# Mutating a minibinder against a Pseudomonadota CENP-V/GFA domain-containing protein

The surface this binder covered, on a CENP-V/GFA domain-containing protein from Pseudomonadota, consisted of short strands, the loops around them and the C-terminal tail. The 82-residue binder met it mostly with its fifth helix. All structures and changes in binding described here were predicted, not measured.

Target sequence: MLTGGCLCGKVRYRISAAPVGSTVCHCVDCRRASGAPFVGWISVPWSAFRLVAGATKARASSPGVERAFCADCGTPLTYRHAAFADEIDVATGTLDRPDDAPPDSHTWTSQKLAWVQLADGLPQYPHALPEP

Starting binder: GAAYLPYFIRLLDKPEVRYYFAKIISAGSREEKIALAREMAKEFGLSEEDLESFLDYIDKYPEFVNKLARRVRRLILKQRRQ

Co-folded model of the target and the binder:
Amino acid sequence: MLTGGCLCGKVRYRISAAPVGSTVCHCVDCRRASGAPFVGWISVPWSAFRLVAGATKARASSPGVERAFCADCGTPLTYRHAAFADEIDVATGTLDRPDDAPPDSHTWTSQKLAWVQLADGLPQYPHALPEP
Amino acid sequence: GAAYLPYFIRLLDKPEVRYYFAKIISAGSREEKIALAREMAKEFGLSEEDLESFLDYIDKYPEFVNKLARRVRRLILKQRRQ
Repeated sequence: MLTGGCLCGKVRYRISAAPVGSTVCHCVDCRRASGAPFVGWISVPWSAFRLVAGATKARASSPGVERAFCADCGTPLTYRHAAFADEIDVATGTLDRPDDAPPDSHTWTSQKLAWVQLADGLPQYPHALPEP
Repeated sequence: GAAYLPYFIRLLDKPEVRYYFAKIISAGSREEKIALAREMAKEFGLSEEDLESFLDYIDKYPEFVNKLARRVRRLILKQRRQ
């Protein structure tokens, strides 16, 4: 069971399944949508994600995408793509215990900020995950 | 919009399509992506116009490519366990 929420504490969520993916994305879209130098994401089954308190608002940030955030404090929380409606991505930084959901890789390091130095030993991919 | 996207994701149910998408994601040039997409379109009877729109989409939206790549990788790995 993973839990988390927004900065102001009004939005709370629960995740009842293990993540099916966990990464740190360095792409420009992730950075601009959050205002952060990179964003950690976990992907979980949509059926395992539940809001248990508060309300979110969503923006259609590109065709097929909704990015949801706390209606009160604006904390970015989730990304969901209609073509992958069986999943939802949750910002790792909004988890109560983000160390319980470590990333397996860095993606889009071709767009990584030059002053960010990575020393965690994880695979670094210039783009998305490669063919296995 | 992007109504063609869910249709193309469902094509991943076909094992041969998974390798085409993996090659397209990894291709180093737009020309290579187009050649792979046209080959896939001919083999599976797909709209070339929709495939070119799909290529435009994946060139523009890194987070979608992240989702696609992880799904394709997971499906190929399961397929290889047979």

Each design was compared with the parent sequence, meaning the best one so far, and its mutations were discarded unless I say otherwise. Mutated residues always belong to the binder.

## Helix 5 against target Phe84 and Trp108

The first design combined Ile9 to Glu, Leu68 to Phe, Arg71 to Gly and Arg73 to Asn, and predicted affinity decreased sharply. The complex could not be placed reliably. In the parent, the first three residues all touched target Phe84, Arg71 also paired with target Asp86 and Glu87, and Arg73 hydrogen-bonded to the target's tail. Disturbing so much around one aromatic ring was a plausible cause.

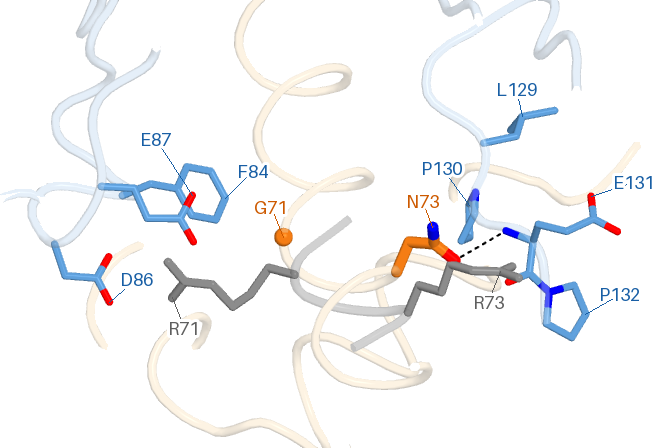
Arg73 to Asn and Arg71 to Gly near target Phe84, Asp86, Glu87 and Pro130, with old side chains gray, new ones orange and target residues blue. The close-ups each come from a single predicted structure, whose polar contacts are dashed; a bond that most other predictions lack is treated as absent in the text.

With Pro62 to Ala and Ile76 to Val, computed binding went down. Pro62, at the start of helix 5, had rested against target Cys27 and Trp108, with a backbone hydrogen bond to the latter. Alanine only grazed target Asp29, the shorter Val76 lost target Pro132, and the binder shifted. The proline may have helped seat the helix.

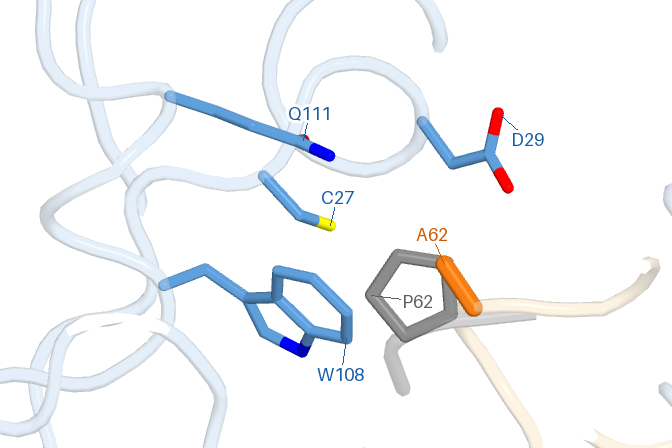
Pro62 to Ala beside target Cys27, Asp29 and Trp108.

Phe64 to Tyr with Arg80 to Lys was predicted to be very harmful. Tyrosine kept the contacts with target His81 and Phe84 and added Ala83, while lysine lost a hydrogen bond to the backbone of target Pro132. The new hydroxyl may have been awkward to bury, but the contacts did not clearly explain so large a drop.

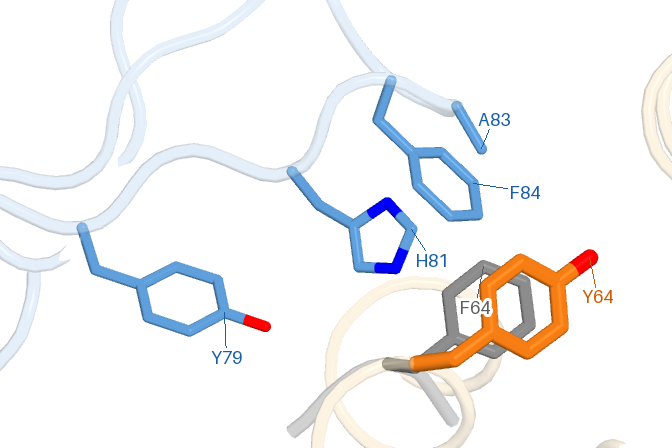
Phe64 to Tyr among target Tyr79, His81, Ala83 and Phe84.

## Around target Tyr79 and Pro63

Leu5 to Trp and Glu63 to Met left predicted affinity about unchanged. Leu5 in helix 1 had only brushed target His81 and Ala83, whereas tryptophan lay against both, plus Pro63 and Gly64. Methionine kept glutamate's contacts with target Cys30 and Tyr79 and reached Trp41. Binder Asn66 lost its hydrogen bond to target Thr107, and the added contact brought no net gain.

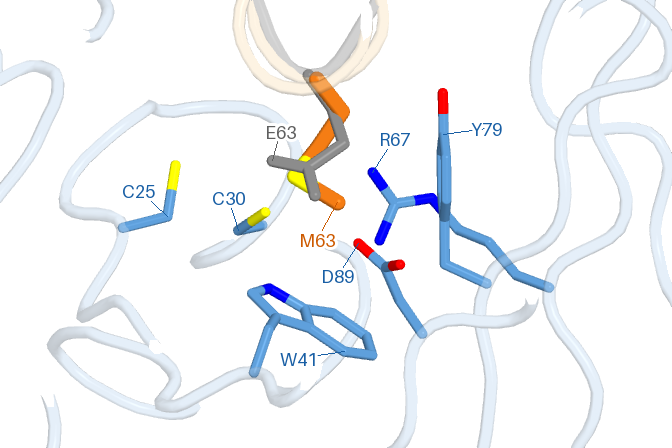
Glu63 to Met near target Cys30, Trp41 and Tyr79.

Next came Ile9 to Leu, Pro62 to Glu, Glu63 to Asp and Ile76 to Phe, together predicted to destabilize the complex severely. No dependable binding arrangement emerged. Replacing the proline put an acid where a nonpolar ring had met target Trp108, a possible mismatch, though any of the four could have contributed.

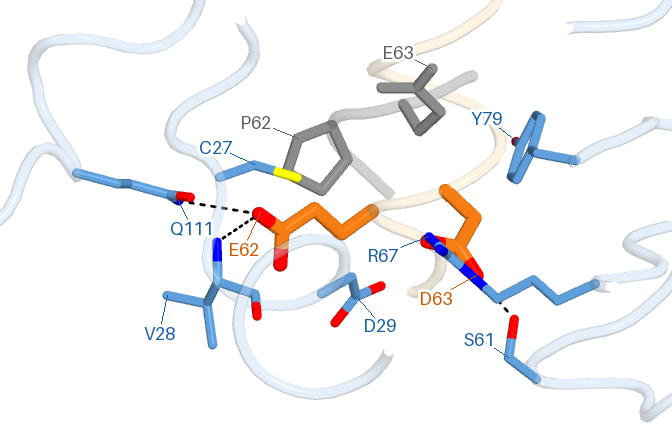
Glu63 to Asp and Pro62 to Glu near target Cys27, Asp29 and Tyr79.

Tyr61 to Phe plus Arg74 to Asp was predicted to be harmless. In the loop before helix 5, phenylalanine covered target Ser62 and Pro63 as tyrosine had, suggesting that the hydroxyl was dispensable. Asp74 gave up a salt bridge to target Glu87, so that pairing also seemed optional.

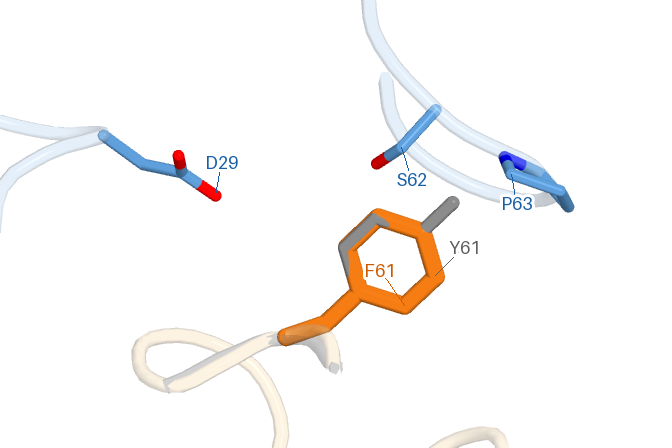
Tyr61 to Phe beside target Ser62 and Pro63.

## The middle of helix 5 and the residues leading into it

For Leu68 to Met and Arg70 to Lys, the predicted effect was negative. Methionine still touched target Phe84. Arg70 had contacted target Gly21 and Leu129 and paired with Asp104, but lysine paired with Asp89 instead. The binder moved and its Tyr57 left target Pro63, so keeping the charge did not preserve the geometry.

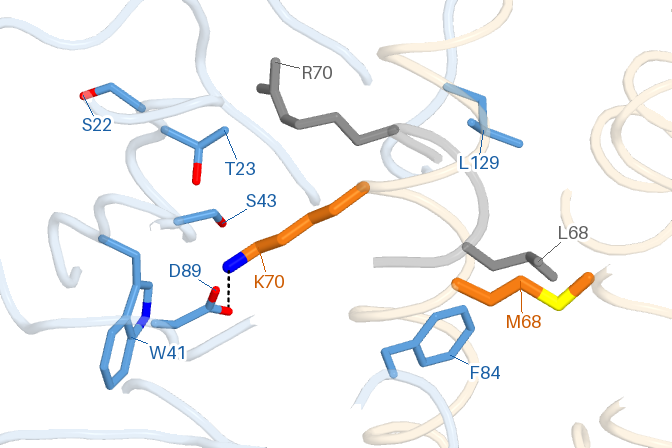
Arg70 to Lys and Leu68 to Met near target Phe84, Asp89 and Leu129.

Computed binding went down steeply with Tyr61 to His and Asn66 to Leu. The smaller, more polar histidine made only slight contact with target Ser62 and Pro63. Leucine touched target Thr23 and Thr107, but its side chain could not replace asparagine's hydrogen bonds to Thr107 and Trp108. Either loss might have mattered.

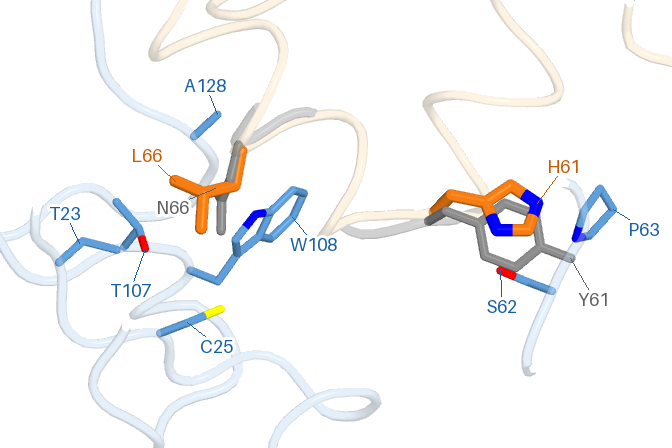
Asn66 to Leu and Tyr61 to His with target Ser62, Pro63, Thr107 and Trp108.

Tyr57 to Asp with Pro62 to Thr also greatly decreased predicted affinity. Tyr57 in helix 4 had lain against target Pro63 and hydrogen-bonded to its backbone and to His81. Aspartate, probably too short, did none of this. Threonine still touched target Cys27 and Trp108 but lost the backbone hydrogen bond, and the binder shifted.

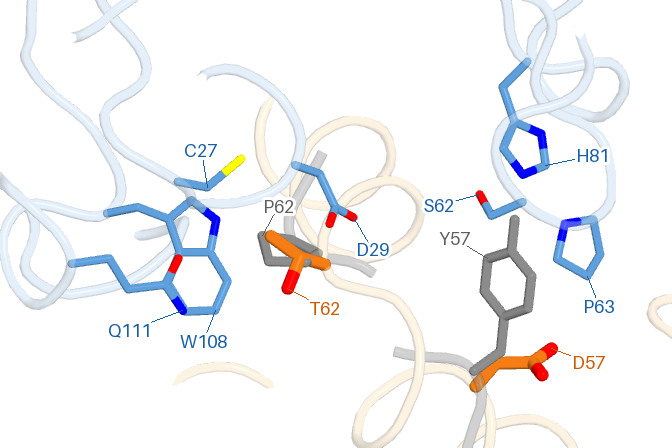
Pro62 to Thr and Tyr57 to Asp near target Cys27, Pro63, His81 and Trp108.

With Glu63 to Met and Arg70 to Asn, predicted affinity increased, and this design became the parent sequence. Methionine again added target Trp41 to Cys30 and Tyr79, surroundings that should suit a flexible nonpolar chain. Asn70 kept only target Leu129, giving up the Asp104 salt bridge, while binder Lys67 gained contact with target Tyr79. Since Met63 had brought no gain alongside Trp5, it could not take sole credit.

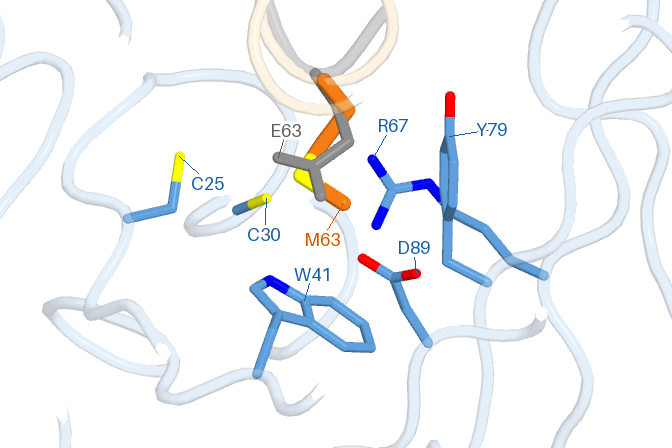
Glu63 to Met among target Cys25, Cys30, Trp41, Tyr79 and Asp89.

## The target's acidic patch and C terminus

Pro62 to Lys, Lys67 to Arg, Leu77 to Met and Arg80 to Leu were together predicted to be strongly destabilizing. Lys62 and Met77 kept their predecessors' contacts, and Arg67 still paired with target Glu87 and Asp89, although it left Tyr79. Leu80 lost a salt bridge to target Glu131 and the hydrogen bond to Pro132. Lost proline rigidity may have added a cost invisible in the contacts.

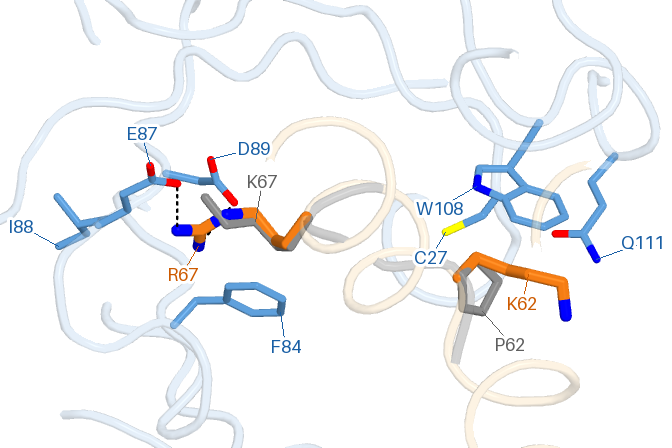
Lys67 to Arg and Pro62 to Lys near target Cys27, Glu87, Asp89 and Trp108.

The predicted effect of Ser26 to Val, Tyr61 to Leu, Arg71 to Glu and Arg80 to Gln was strongly negative. Val26 in helix 2 gained target Leu129, but Leu61 no longer covered target Pro63, and neither Glu71 nor Gln80 held a partner. Glutamate was probably repelled by target Asp86 and Glu87, which Arg71 had bridged.

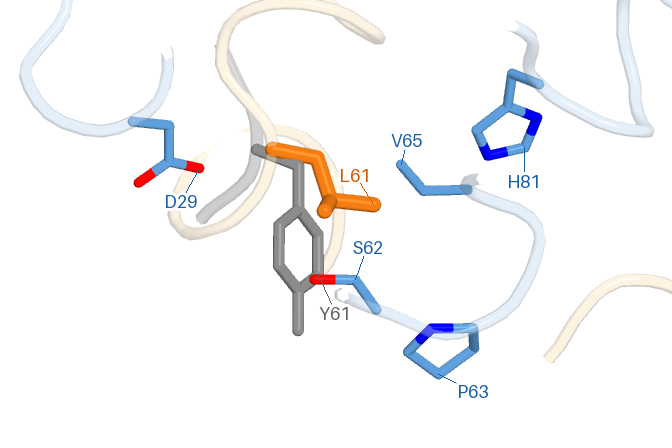
Tyr61 to Leu beside target Ser62 and Pro63.

Another design carried Ile9 to Val, Arg71 to Tyr, Arg74 to Gln and Leu77 to Tyr, and computed binding fell a long way. Val9 and Tyr71 still touched target Phe84, but the salt bridges from both arginines vanished, and Tyr77 lost target Pro132. Because Asp74 had been tolerated earlier, Arg71 seemed the more important charge.

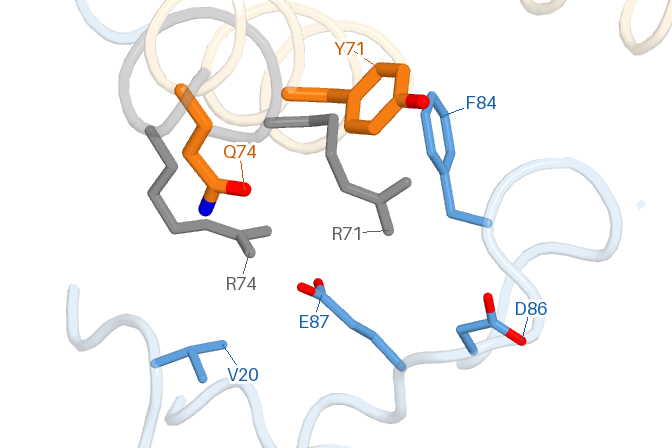
Arg71 to Tyr and Arg74 to Gln facing target Val20, Phe84, Asp86 and Glu87.

## Helices 1 and 5 around target Ala83 and Phe84

Ala2 to Ile, Pro6 to Phe, Ile9 to Val and Val65 to Ala were predicted to be helpful, and all four entered the parent sequence. Ile2 reached target Pro63, which alanine had not. Phe6 covered target Ala82 and Ala83, where the parent's proline had only skimmed Ala83, and Val9 retained target Phe84. The added nonpolar contact apparently outweighed Ala65's looser fit against target Trp108 and Ala128. Binder Ser26 gained a hydrogen bond to the backbone of target Glu131, while Arg80 let go of the tail.

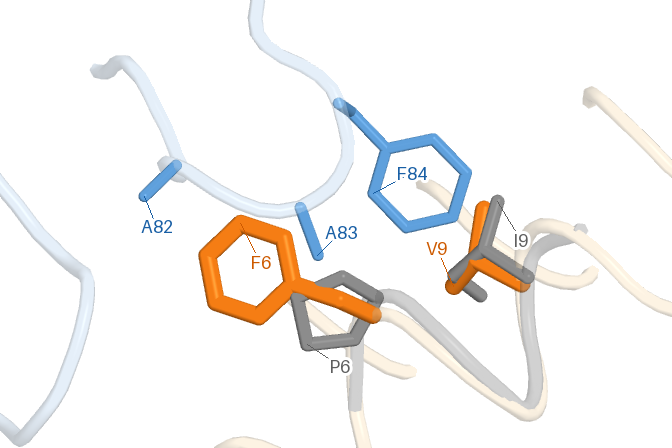
Ile9 to Val and Pro6 to Phe against target Ala82, Ala83 and Phe84.

Tyr57 to Asn, Pro62 to Phe, Phe64 to Trp and Arg71 to Asn produced a large decrease in predicted affinity. The placement was too uncertain to read new contacts. The original residues had engaged target Pro63, Trp108, Phe84 and the acidic patch, so several likely anchors changed at once.

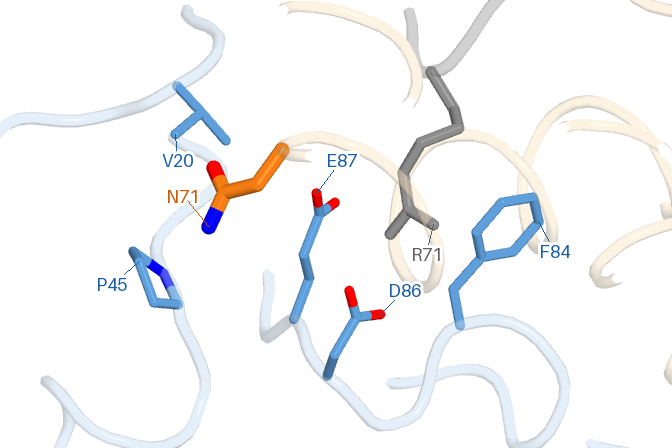
Arg71 to Asn, overlaid on the parent's pose, near target Phe84, Asp86 and Glu87.

## Along the target's tail

Lys14 to Tyr and Lys23 to Arg made no appreciable difference to computed binding. Loop position 14 had no lasting target contact either way, and both side chains at 23, in helix 2, merely grazed target Glu131. Both sites were probably too peripheral to matter much.

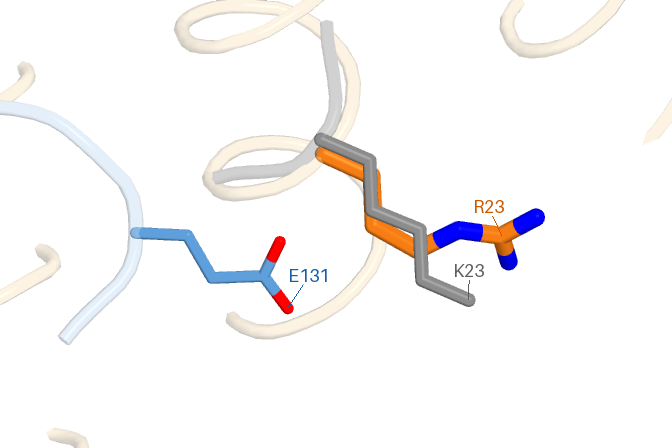
Lys23 to Arg near target Glu131.

Lys23 to Tyr with Asn66 to Gln was predicted to be harmful. Tyr23 lost the faint contact with target Glu131. The longer glutamine hydrogen-bonded to target Thr107 instead of Trp108, and binder Arg73 lost its bond to the backbone of target Pro130. As with Leu66, losing the Trp108 bond was a plausible cost.

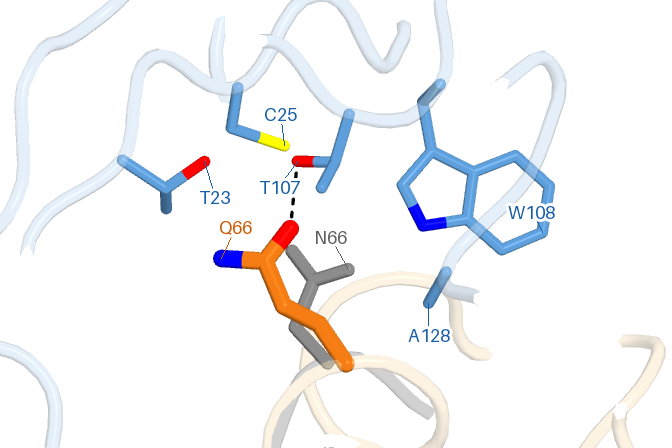
Asn66 to Gln beside target Thr107 and Trp108.

With Leu5 to Val, Phe6 to Val, Ala69 to Gln and Arg73 to Ala, computed binding went down. Position 5 stayed marginal, and Val6 kept target Ala83 but lost Ala82. Gln69 added backbone hydrogen bonds to target Leu129 and Pro130, while Ala73 lost its bond to Pro130 and binder Ile76 left target Pro132. The new bonds apparently did not make up for these losses.

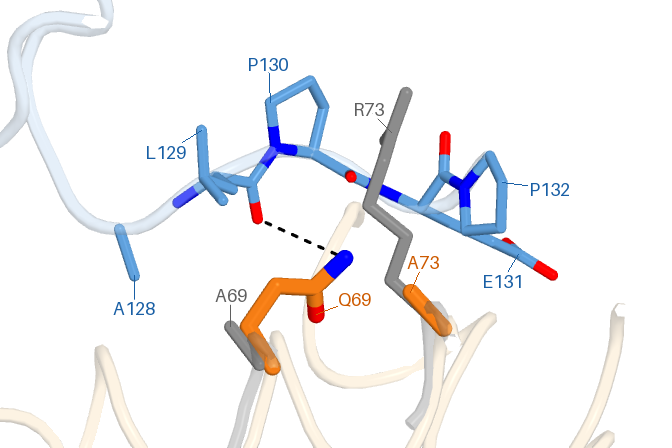
Ala69 to Gln and Arg73 to Ala along target Leu129, Pro130 and Pro132.

## What this surface wanted from a binder

The best design carried Ile2, Phe6, Val9, Met63, Ala65 and Asn70. It had a confidently modelled interface and higher predicted affinity than the start.

Final binder: GIAYLFYFVRLLDKPEVRYYFAKIISAGSREEKIALAREMAKEFGLSEEDLESFLDYIDKYPMFANKLANRVRRLILKQRRQ

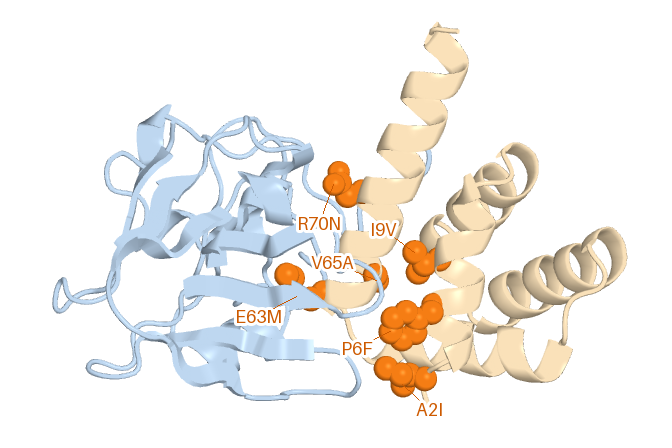
The final complex, with the target pale blue, the binder pale orange and side chains that differ from the start shown as orange spheres.

Mutations always came in groups, so preferences at single positions remained inferences. The predictions favored nonpolar cover for target Ala82, Ala83 and Phe84, supplied by binder Phe6, Val9, Phe64 and Leu68, and a methionine at 63 reaching target Trp41 and Tyr79. Around target Pro63, they favored Tyr57, tyrosine or phenylalanine at 61, and possibly Ile2.

At target Trp108, they favored binder Pro62 and the short amide of Asn66; every design replacing either had lower predicted affinity. The same held for Arg71, which with Lys67 supplied positive charge to target Asp86, Glu87 and Asp89. Binder Arg73, Ile76 and Leu77 held the target's tail. The salt bridges from 70 and 74 appeared expendable, and Arg80 was ambiguous: designs replacing it fared poorly, yet the best one did without its contacts.

The predictions argued against acidic or neutral residues at 71, short polar ones at 57, larger rings at 64, and histidine or leucine at 61. Extra contact alone did not guarantee better computed binding.